Q: A tryptophan in a loop stands out at the binding site of this target, a DUF6233 domain-containing protein from Streptomyces.

The target sequence is MGSGVSGSGCGVWVSRWVASRATFEHVSEPSVPRVTVTLPGGRTTPGRLNTRRRDADGRWWYEVVIAVPAAAVQPVDGEDYAQVPTECAPVKEWVLQSFPSGQSERRAVVLHRAGCWAAKRNLEAVDSDMAAVFIKEGWATACGGCEPEPKRTRRS

The starting minibinder, 94 residues long, is MSEEEEEYFESLEDLLEILQEILAAYKELKREARRSGDPEAEKKARKAFRFFVQYFSIIVAIFDAFSAGGGSSEEAQELYDEMNEIANEMERAQ

Structure prediction before any mutation:
């Protein structure tokens, strides 16, 4: 097999295909531009730029969202935080691999455990909930080598 | 070459490499099973065979899609011939 075409890197096909039905971190990021914020003391942190505002003196102010360690945050007396959502980062133990499979709108998709040697390219890392949906709906088949068995995350 | 044709060839190359690796593993497992009589080696060999069949089916689907889209080239024929040689070798190793 010495003369074949050699590919590099991952494509974005899976992200587009999956995004039509679900929210992935990959899909949500392009709609909010990223910035690097310099904090007092010179430290920097990544942030997202929501608004640019010019004040009456002609100075520019940027409204940004940043993430800080919880230890740097102090509650304000009298405020109600019960409505603030809690998000836990999903554990991405699985990868989806796609192959061209005709003119249909669906591609051949194989689910692997993360790190499967057969998962070579066109990969998208997914959490257990997403992996289980792809198997249940028949959008992917389980790799015969690593035999993934994803289960939906238990909710409390 | 179009982006879609590049994807076909890249996928075929990857899958043929995978088939070769599965074949090599299958041969080793069959050799071990024959030498030792170990039921675990035989079980692993059957798993490798099913894994091979799965990926062989994907390769066939890719070739069918490429042909249906009007694709034809010396490179595609060479990969197809290689696929058939690997399948023949797997059959002989059973």
């Amino acid at each position: 097999m010495g003369s074949g075409v050699s590919g590099s890197g991952c494509g974005v096909w899976v992200s587009r295909w999956v995004a039509s039905r679900a929210t992935f971190e990959h899909v949500s990021e392009p709609s909010v531009p990223r910035v690097t914020v310099t904090l007092p003391g010179g430290r920097t942190t990544p942030g997202r730029l929501n608004t640019r505002r010019r004040d009456a003196d002609g100075r520019w102010w940027y409204e940004v969202v940043i993430a800080v360690p919880a230890a740097a945050v102090q509650p304000v007396d009298g405020e109600d935080y019960a409505q603030v959502p809690t998000e836990c980062a999903p554990v991405k133990e699985w990868v989806l691999q796609s192959f061209p499979s005709g003119q249909s709108e669906r591609r051949a998709v194989v689910l692997h455990r993360a790190g499967c040697w057969a998962a070579k390219r066109n990969l998208e890392a997914v959490d257990s909930d997403m992996a289980a949906v792809f198997i249940k709906e028949g959008w992917a088949t389980a790799c015969g080598g690593c035999e993934p068995e994803p289960k939906r995350t238990r909710r409390s | 070459m179009s982006e879609e044709e590049e994807e076909y060839f890249e996928s075929l190359e990857d899958l043929l490499e995978i088939l070769q690796e599965i074949l090599a593993a299958y041969k080793e497992l069959k050799r071990e099973a024959r030498r030792s009589g170990d039921p675990e080696a035989e079980k692993k060999a059957r798993k490798a065979f099913r894994f091979f069949v799965q990926y062989f089916s994907i390769i066939v689907a890719i070739f069918d899609a490429f042909s249906a889209g009007g694709g034809s080239s010396e490179e595609a024929q060479e990969l197809y011939d290689e696929m058939n040689e690997i399948a023949n070798e797997m059959e002989r190793a059973q």

How do they meet?

A: All structures and binding outcomes here are computed, not measured. The binder's first helix lays Ile18, Glu21 and Ile22 against that tryptophan, Trp117, and pairs acidic side chains with the target's Arg107, Lys120 and Arg121. Its second helix meets the target loop from Ala142 to Glu147. Both helices touch the target's Phe99 and Pro100.

Q: What happens with the binder swaps E7D, E17D and G69S?

A: The variant scores about level with the start, which stays the current lead. The shorter aspartates lose their salt bridges to the target's Arg107 and Lys120, and Ser69 makes no lasting contact. A new bridge from binder Glu10 to target Arg121 may compensate.

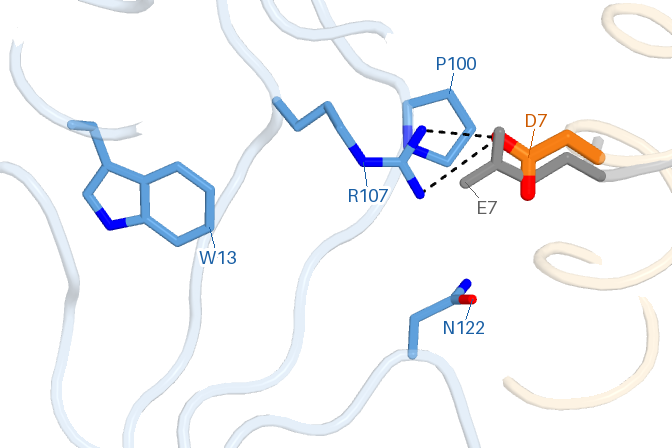
E7D, with the old side chain gray, the new one orange, and target residues including Pro100, Arg107 and Asn122 blue. Throughout, dashed lines are the polar contacts of just the one model drawn; a bond that most other predictions lack is treated as absent in the text.

Q: And E13A, in the first helix?

A: Predicted binding is essentially unchanged, so the swap is not kept. Neither glutamate nor alanine holds a contact with the target here.

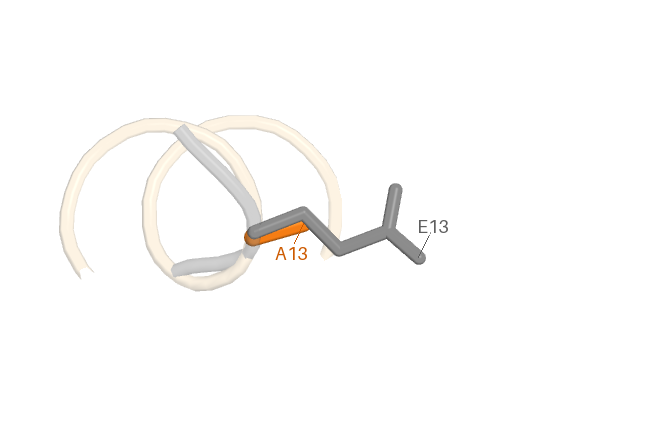
E13A, with the old binder overlaid on the new pose and no target residue near enough to draw.

Q: What does E10T do?

A: It scores on a par with the start and is set aside. Binder Glu10 only grazes target Arg121 in the starting design, and threonine rests against that arginine without evident benefit.

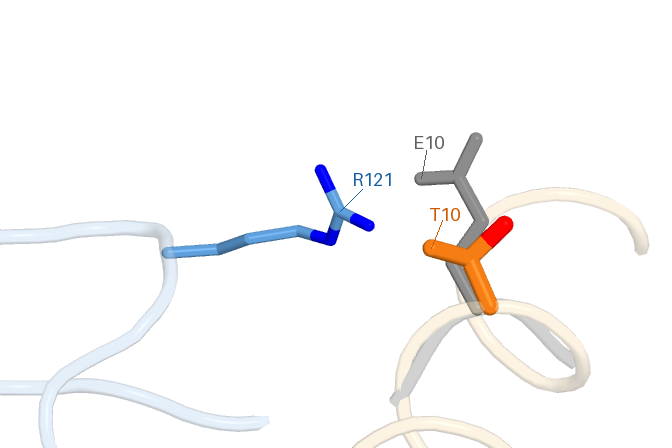
E10T beside target Arg121, with the old binder overlaid on the new pose.

Q: How about E7K, S11L and Q54Y together?

A: That is a far poorer predicted binder, with no reliable placement on the target. Lysine reverses the charge facing target Arg107, leucine adds bulk beside Pro100, and tyrosine replaces an amide that hydrogen-bonds to the backbone of target Ala142 and Gly144. Any of these could be responsible.

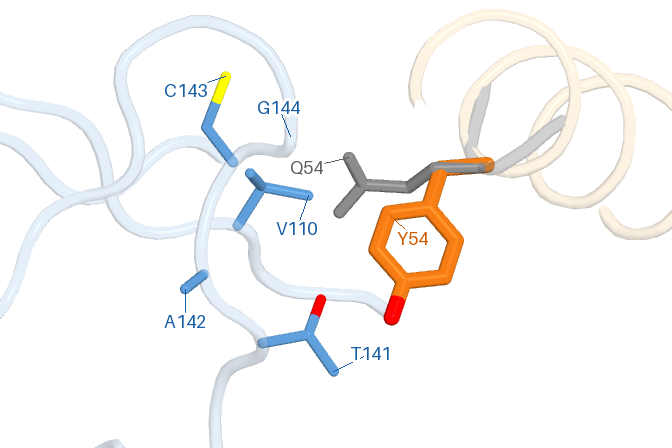
Q54Y overlaid on the earlier pose, near target Val110 and Thr141 through Gly144.

Q: What comes of Y8V, S11T and I18E?

A: This step scores far below the start, and its pose is uncertain. In the lead, binder Tyr8 and Ser11 touch target Pro100, while Ile18 nestles against Trp117, Ala118 and Lys120. Burying a charge in place of isoleucine is plausibly costly, though that swap is not isolated.

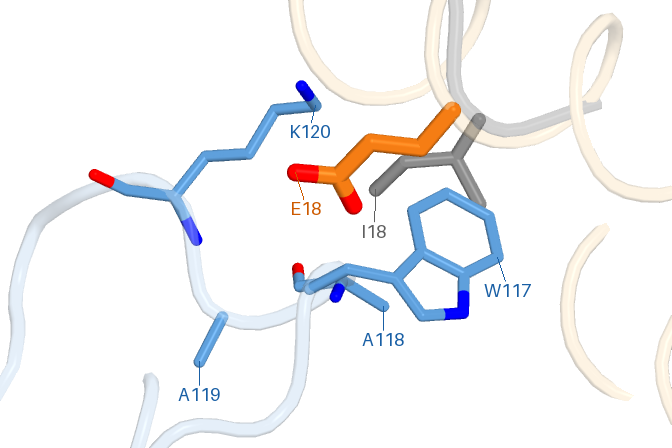
I18E overlaid on the earlier pose, beside target Trp117 through Lys120.

Q: And E10R, E13R and E21D?

A: They are predicted to diminish binding greatly. Binder Arg10 sits close to target Arg121, where like charges probably repel. Arg13 stays out of contact, and Asp21 still touches target Trp117. The binder shifts, so its Asp14 no longer leans on Lys120 and Arg121, and its Ile62 leaves Phe99.

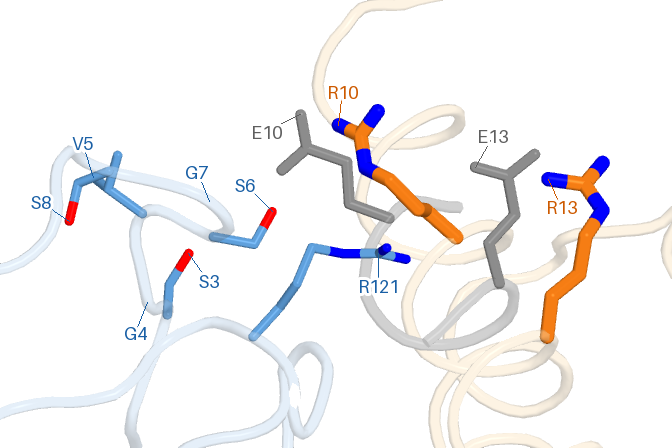
E10R and E13R, with target Arg121 and the target stretch from Ser3 to Ser8.

Q: How do E10Q, E21F and I62H fare?

A: They score far below the current lead. Binder Gln10 touches target Arg121, and Phe21 keeps the contact with Trp117. His62 hydrogen-bonds to the backbone of target Pro100 but gives up isoleucine's contact with Phe99. The first helix also loses packing against Pro100 and Lys120, and these losses may outweigh the new bond.

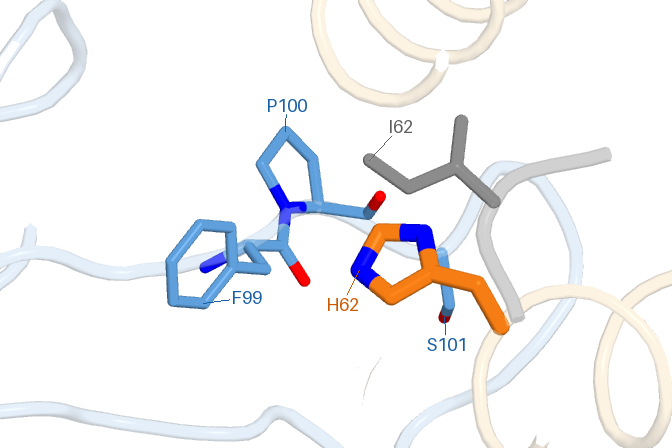
I62H beside target Phe99, Pro100 and Ser101.

Q: What about S11N alone?

A: It is a better predicted binder and becomes the current lead. Serine simply rests against target Pro100. Asparagine keeps that contact, reaches Arg121 and hydrogen-bonds to Asn122, so its longer, polar side chain seems to suit this loop. Nearby, binder Glu10 gains a salt bridge to Arg121, while Asp14 stops packing against that arginine.

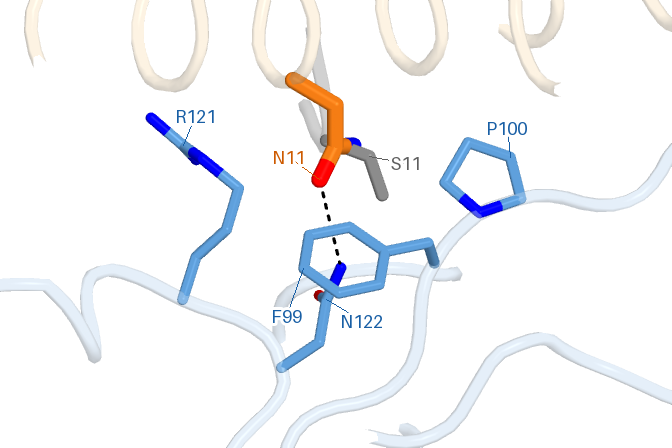
S11N among target Phe99, Pro100, Arg121 and Asn122.

Q: With Asn11 in place, what does K47Q do in the second helix?

A: The swap is predicted to diminish binding sharply. Binder Lys47 forms a salt bridge with target Glu147. Glutamine hydrogen-bonds to Glu147 and the Gly144 backbone instead, and binder Tyr8 loses a bond to the backbone of target Gly102. Neutral hydrogen bonds apparently cannot replace this charge pair.

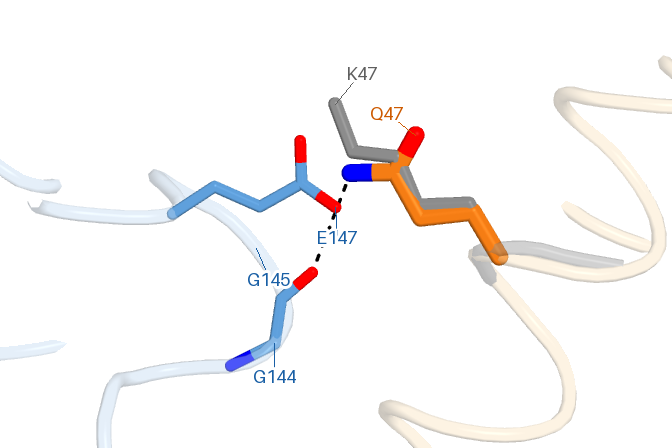
K47Q near target Gly144, Gly145 and Glu147, with the old binder overlaid on the new pose.

Q: And A61G?

A: It scores about the same, and the lead stands. Neither alanine nor glycine engages the target consistently from this spot on the second helix.

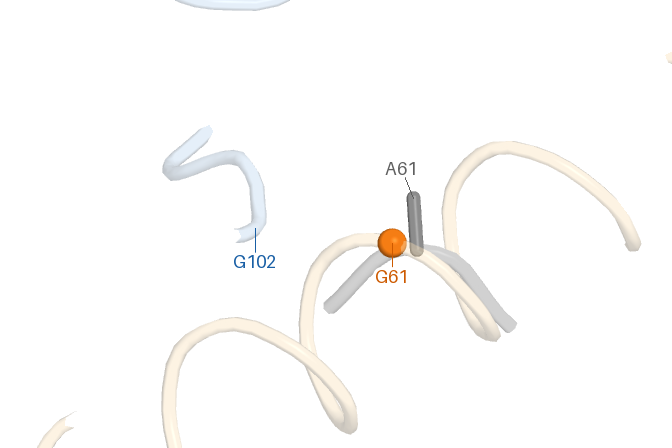
A61G near target Gly102.

Q: What does I58L change?

A: Very little in predicted binding, so it is not adopted. Both isomers lie against target Phe99, although binder Gln54 loses a hydrogen bond to Thr141 and binder Ile62 slips off Pro100.

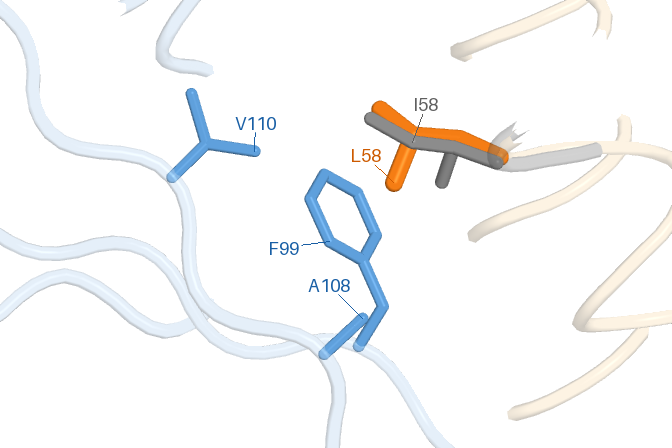
I58L with target Phe99, Ala108 and Val110, the old binder overlaid on the new pose.

Q: How does the step with E10Y, N11S and K47E turn out?

A: It gives a much poorer predicted binder that cannot be placed with confidence. The swaps remove the partners of target Arg121 and Asn122 and put an acid where lysine paired with Glu147. That fits the single swaps at binder positions 11 and 47, though each one's share is unknown.

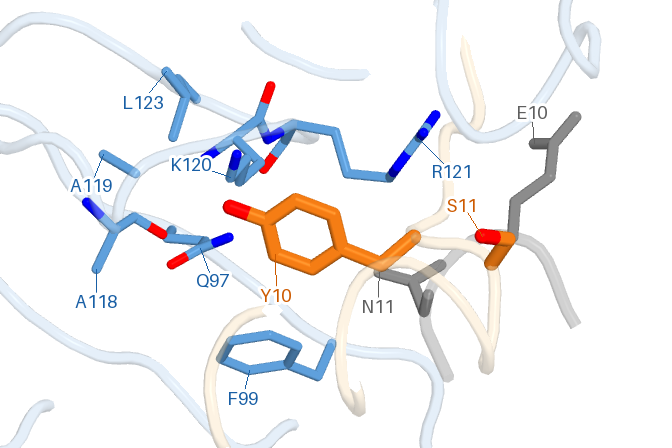
E10Y and N11S overlaid on the earlier pose, with target residues including Phe99, Lys120 and Arg121.

Q: And E10Q by itself?

A: It scores below the current lead. Glutamine touches target Arg121 but cannot form glutamate's salt bridge. Binder Tyr8 also picks up Ser101, while Ile62 loses Pro100. The starting design lacks that bridge, which may explain why threonine is tolerated there.

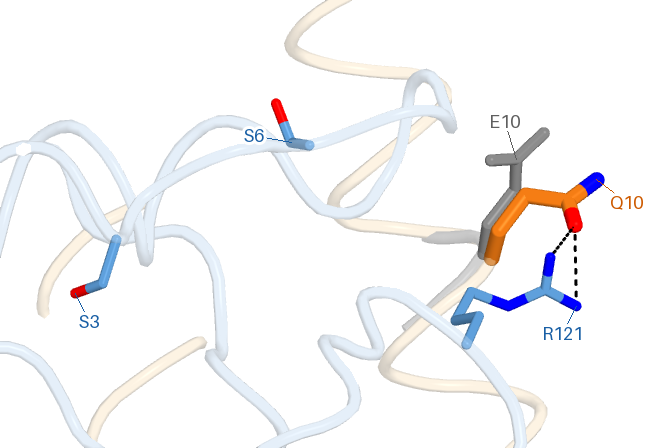
E10Q with target Arg121, Ser3 and Ser6.

Q: What happens when E21I joins I58L and A61G?

A: The combination is predicted to boost binding, and all three swaps enter the current lead. Binder Ile21 offers target Trp117 a nonpolar surface in place of an acid. Leu58 reaches target Val110 as well as Phe99, and Gly61 makes a new backbone-to-backbone hydrogen bond with Gly102.

The pose shifts, bringing binder Tyr55, Asp64 and Ala65 onto target Cys143, Gly102 and Pro100, respectively. Binder Tyr8 loses its bond to Gly102, and Asn11 leaves Pro100. Since I58L and A61G are each neutral alone, the gain could come from Ile21 or from the swaps cooperating.

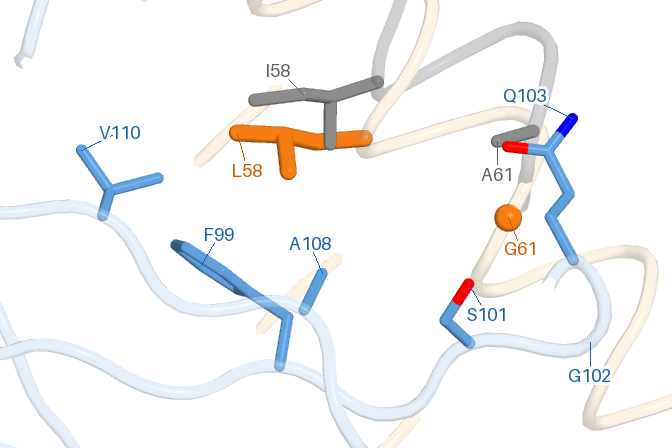
I58L and A61G, with target residues including Phe99, Gly102 and Val110.

Q: From there, what about E7Q, K47R and Q54H?

A: The variant scores far below the lead and has no dependable pose. Gln7 lacks the charge that pairs with target Arg107, and Arg47 stays positive but changes shape. Histidine may be unable to reproduce Gln54's hydrogen bonds to target Thr141, Ala142 and Gly144. These effects cannot be separated.

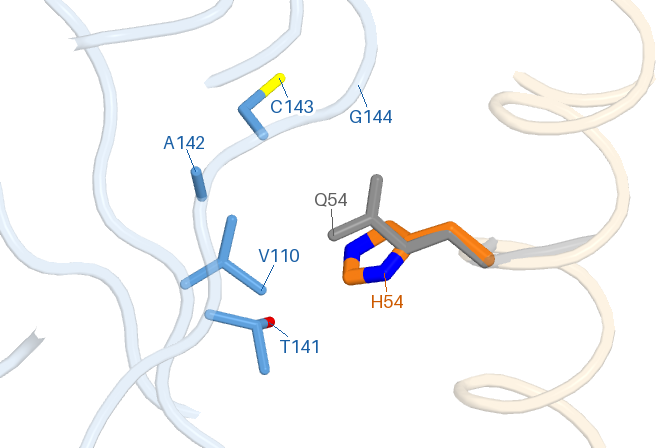
Q54H overlaid on the earlier pose, near target Val110 and Thr141 through Gly144.

Q: And N11H, L15F and I18L?

A: Together they are predicted to diminish binding severely. Binder His11 still bonds to target Asn122 and adds contact with Arg121, Phe15 still meets Phe99, and Leu18 keeps Trp117 and Ala118 but loses Lys120. The second helix loses contacts with target Thr141, Cys143 and Val110, suggesting that reshaping one helix disturbs how the other sits.

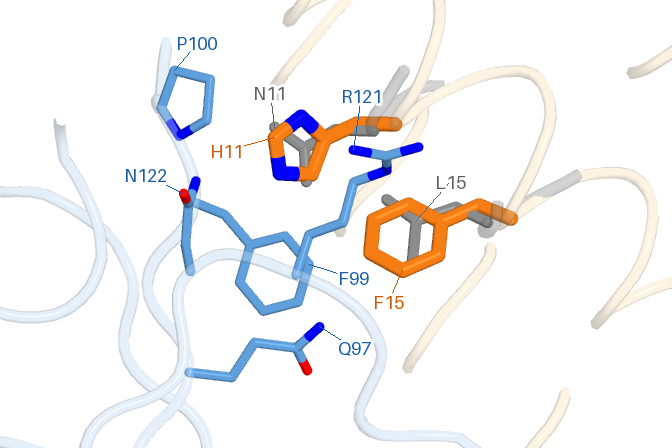
N11H and L15F, with target residues including Phe99, Arg121 and Asn122.

Q: What does D64E do?

A: It is a comparable predicted binder, so Asp64 stays. The longer acid still touches target Gly102 and adds a hydrogen bond to Gln103. The contacts do not explain why this brings no gain.

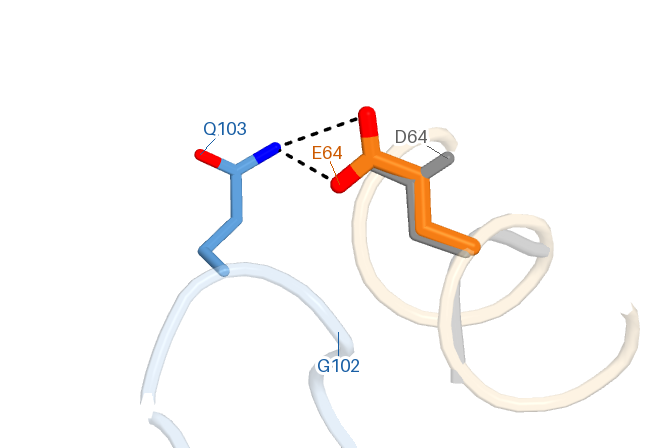
D64E beside target Gly102 and Gln103.

Q: How about D14N, E17A and I21F?

A: This step scores far below the current lead. Binder Asn14 and Ala17 give up salt bridges to target Arg121 and Lys120, while Phe21 stays on Trp117. The binder moves, breaking Glu7's bridge to Arg107 and separating Ile18 from Lys120 and Asp64 from Gly102. Lost charge pairing is a likely cause, though the bulkier ring may contribute.

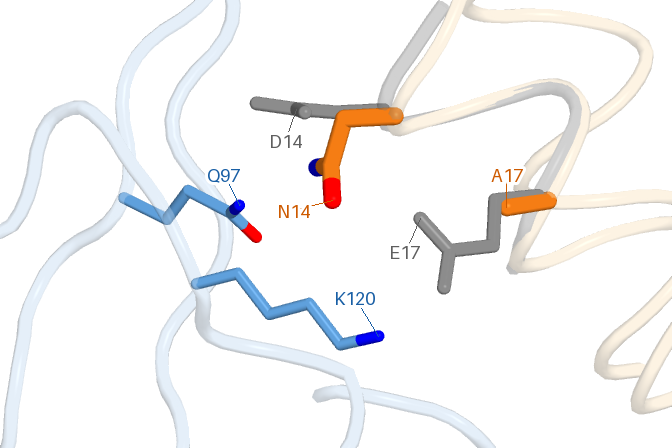
D14N and E17A near target Gln97 and Lys120, with the old binder overlaid on the new pose.

Q: Which design is best overall?

A: The one carrying S11N, E21I, I58L and A61G. It is a far better predicted binder than the start, with a confidently modelled interface.

Its sequence is MSEEEEEYFENLEDLLEILQIILAAYKELKREARRSGDPEAEKKARKAFRFFVQYFSLIVGIFDAFSAGGGSSEEAQELYDEMNEIANEMERAQ

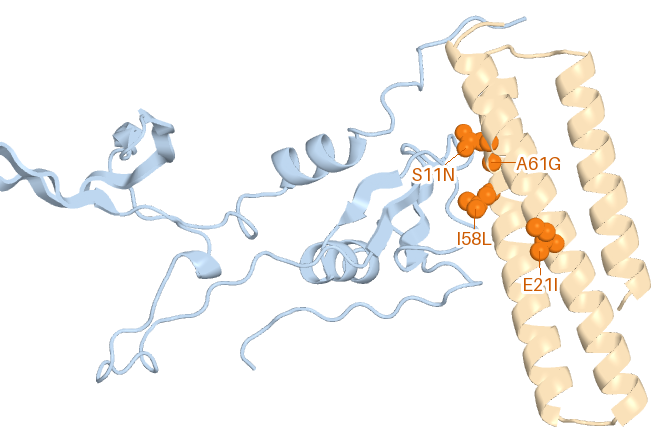
The whole final complex, with the target pale blue, the binder pale orange and the side chains that differ from the start as orange spheres.

Q: So what does this target want from a binder?

A: The predictions favor a nonpolar center flanked by matched charges. Binder Ile18, Ile21 and Phe51 cover target Trp117, while Leu15, Leu58 and Ile62 cover Phe99. Acids at binder positions 7, 10, 14 and 17 face the target's Arg107, Arg121 and Lys120, and Lys47 pairs with its Glu147. Amides at positions 11 and 54 hydrogen-bond to the target's loops, and glycine at 61 may let the backbones approach closely.

Single swaps give the clearest support for binder Asn11, Lys47 and, once it bridges to Arg121, Glu10, so the predictions argue against neutralizing those two charges. With less certainty, because the swaps come in groups, they also disfavor like charges facing each other, an acid at position 18, and bulky rings at positions 21, 54 and 62.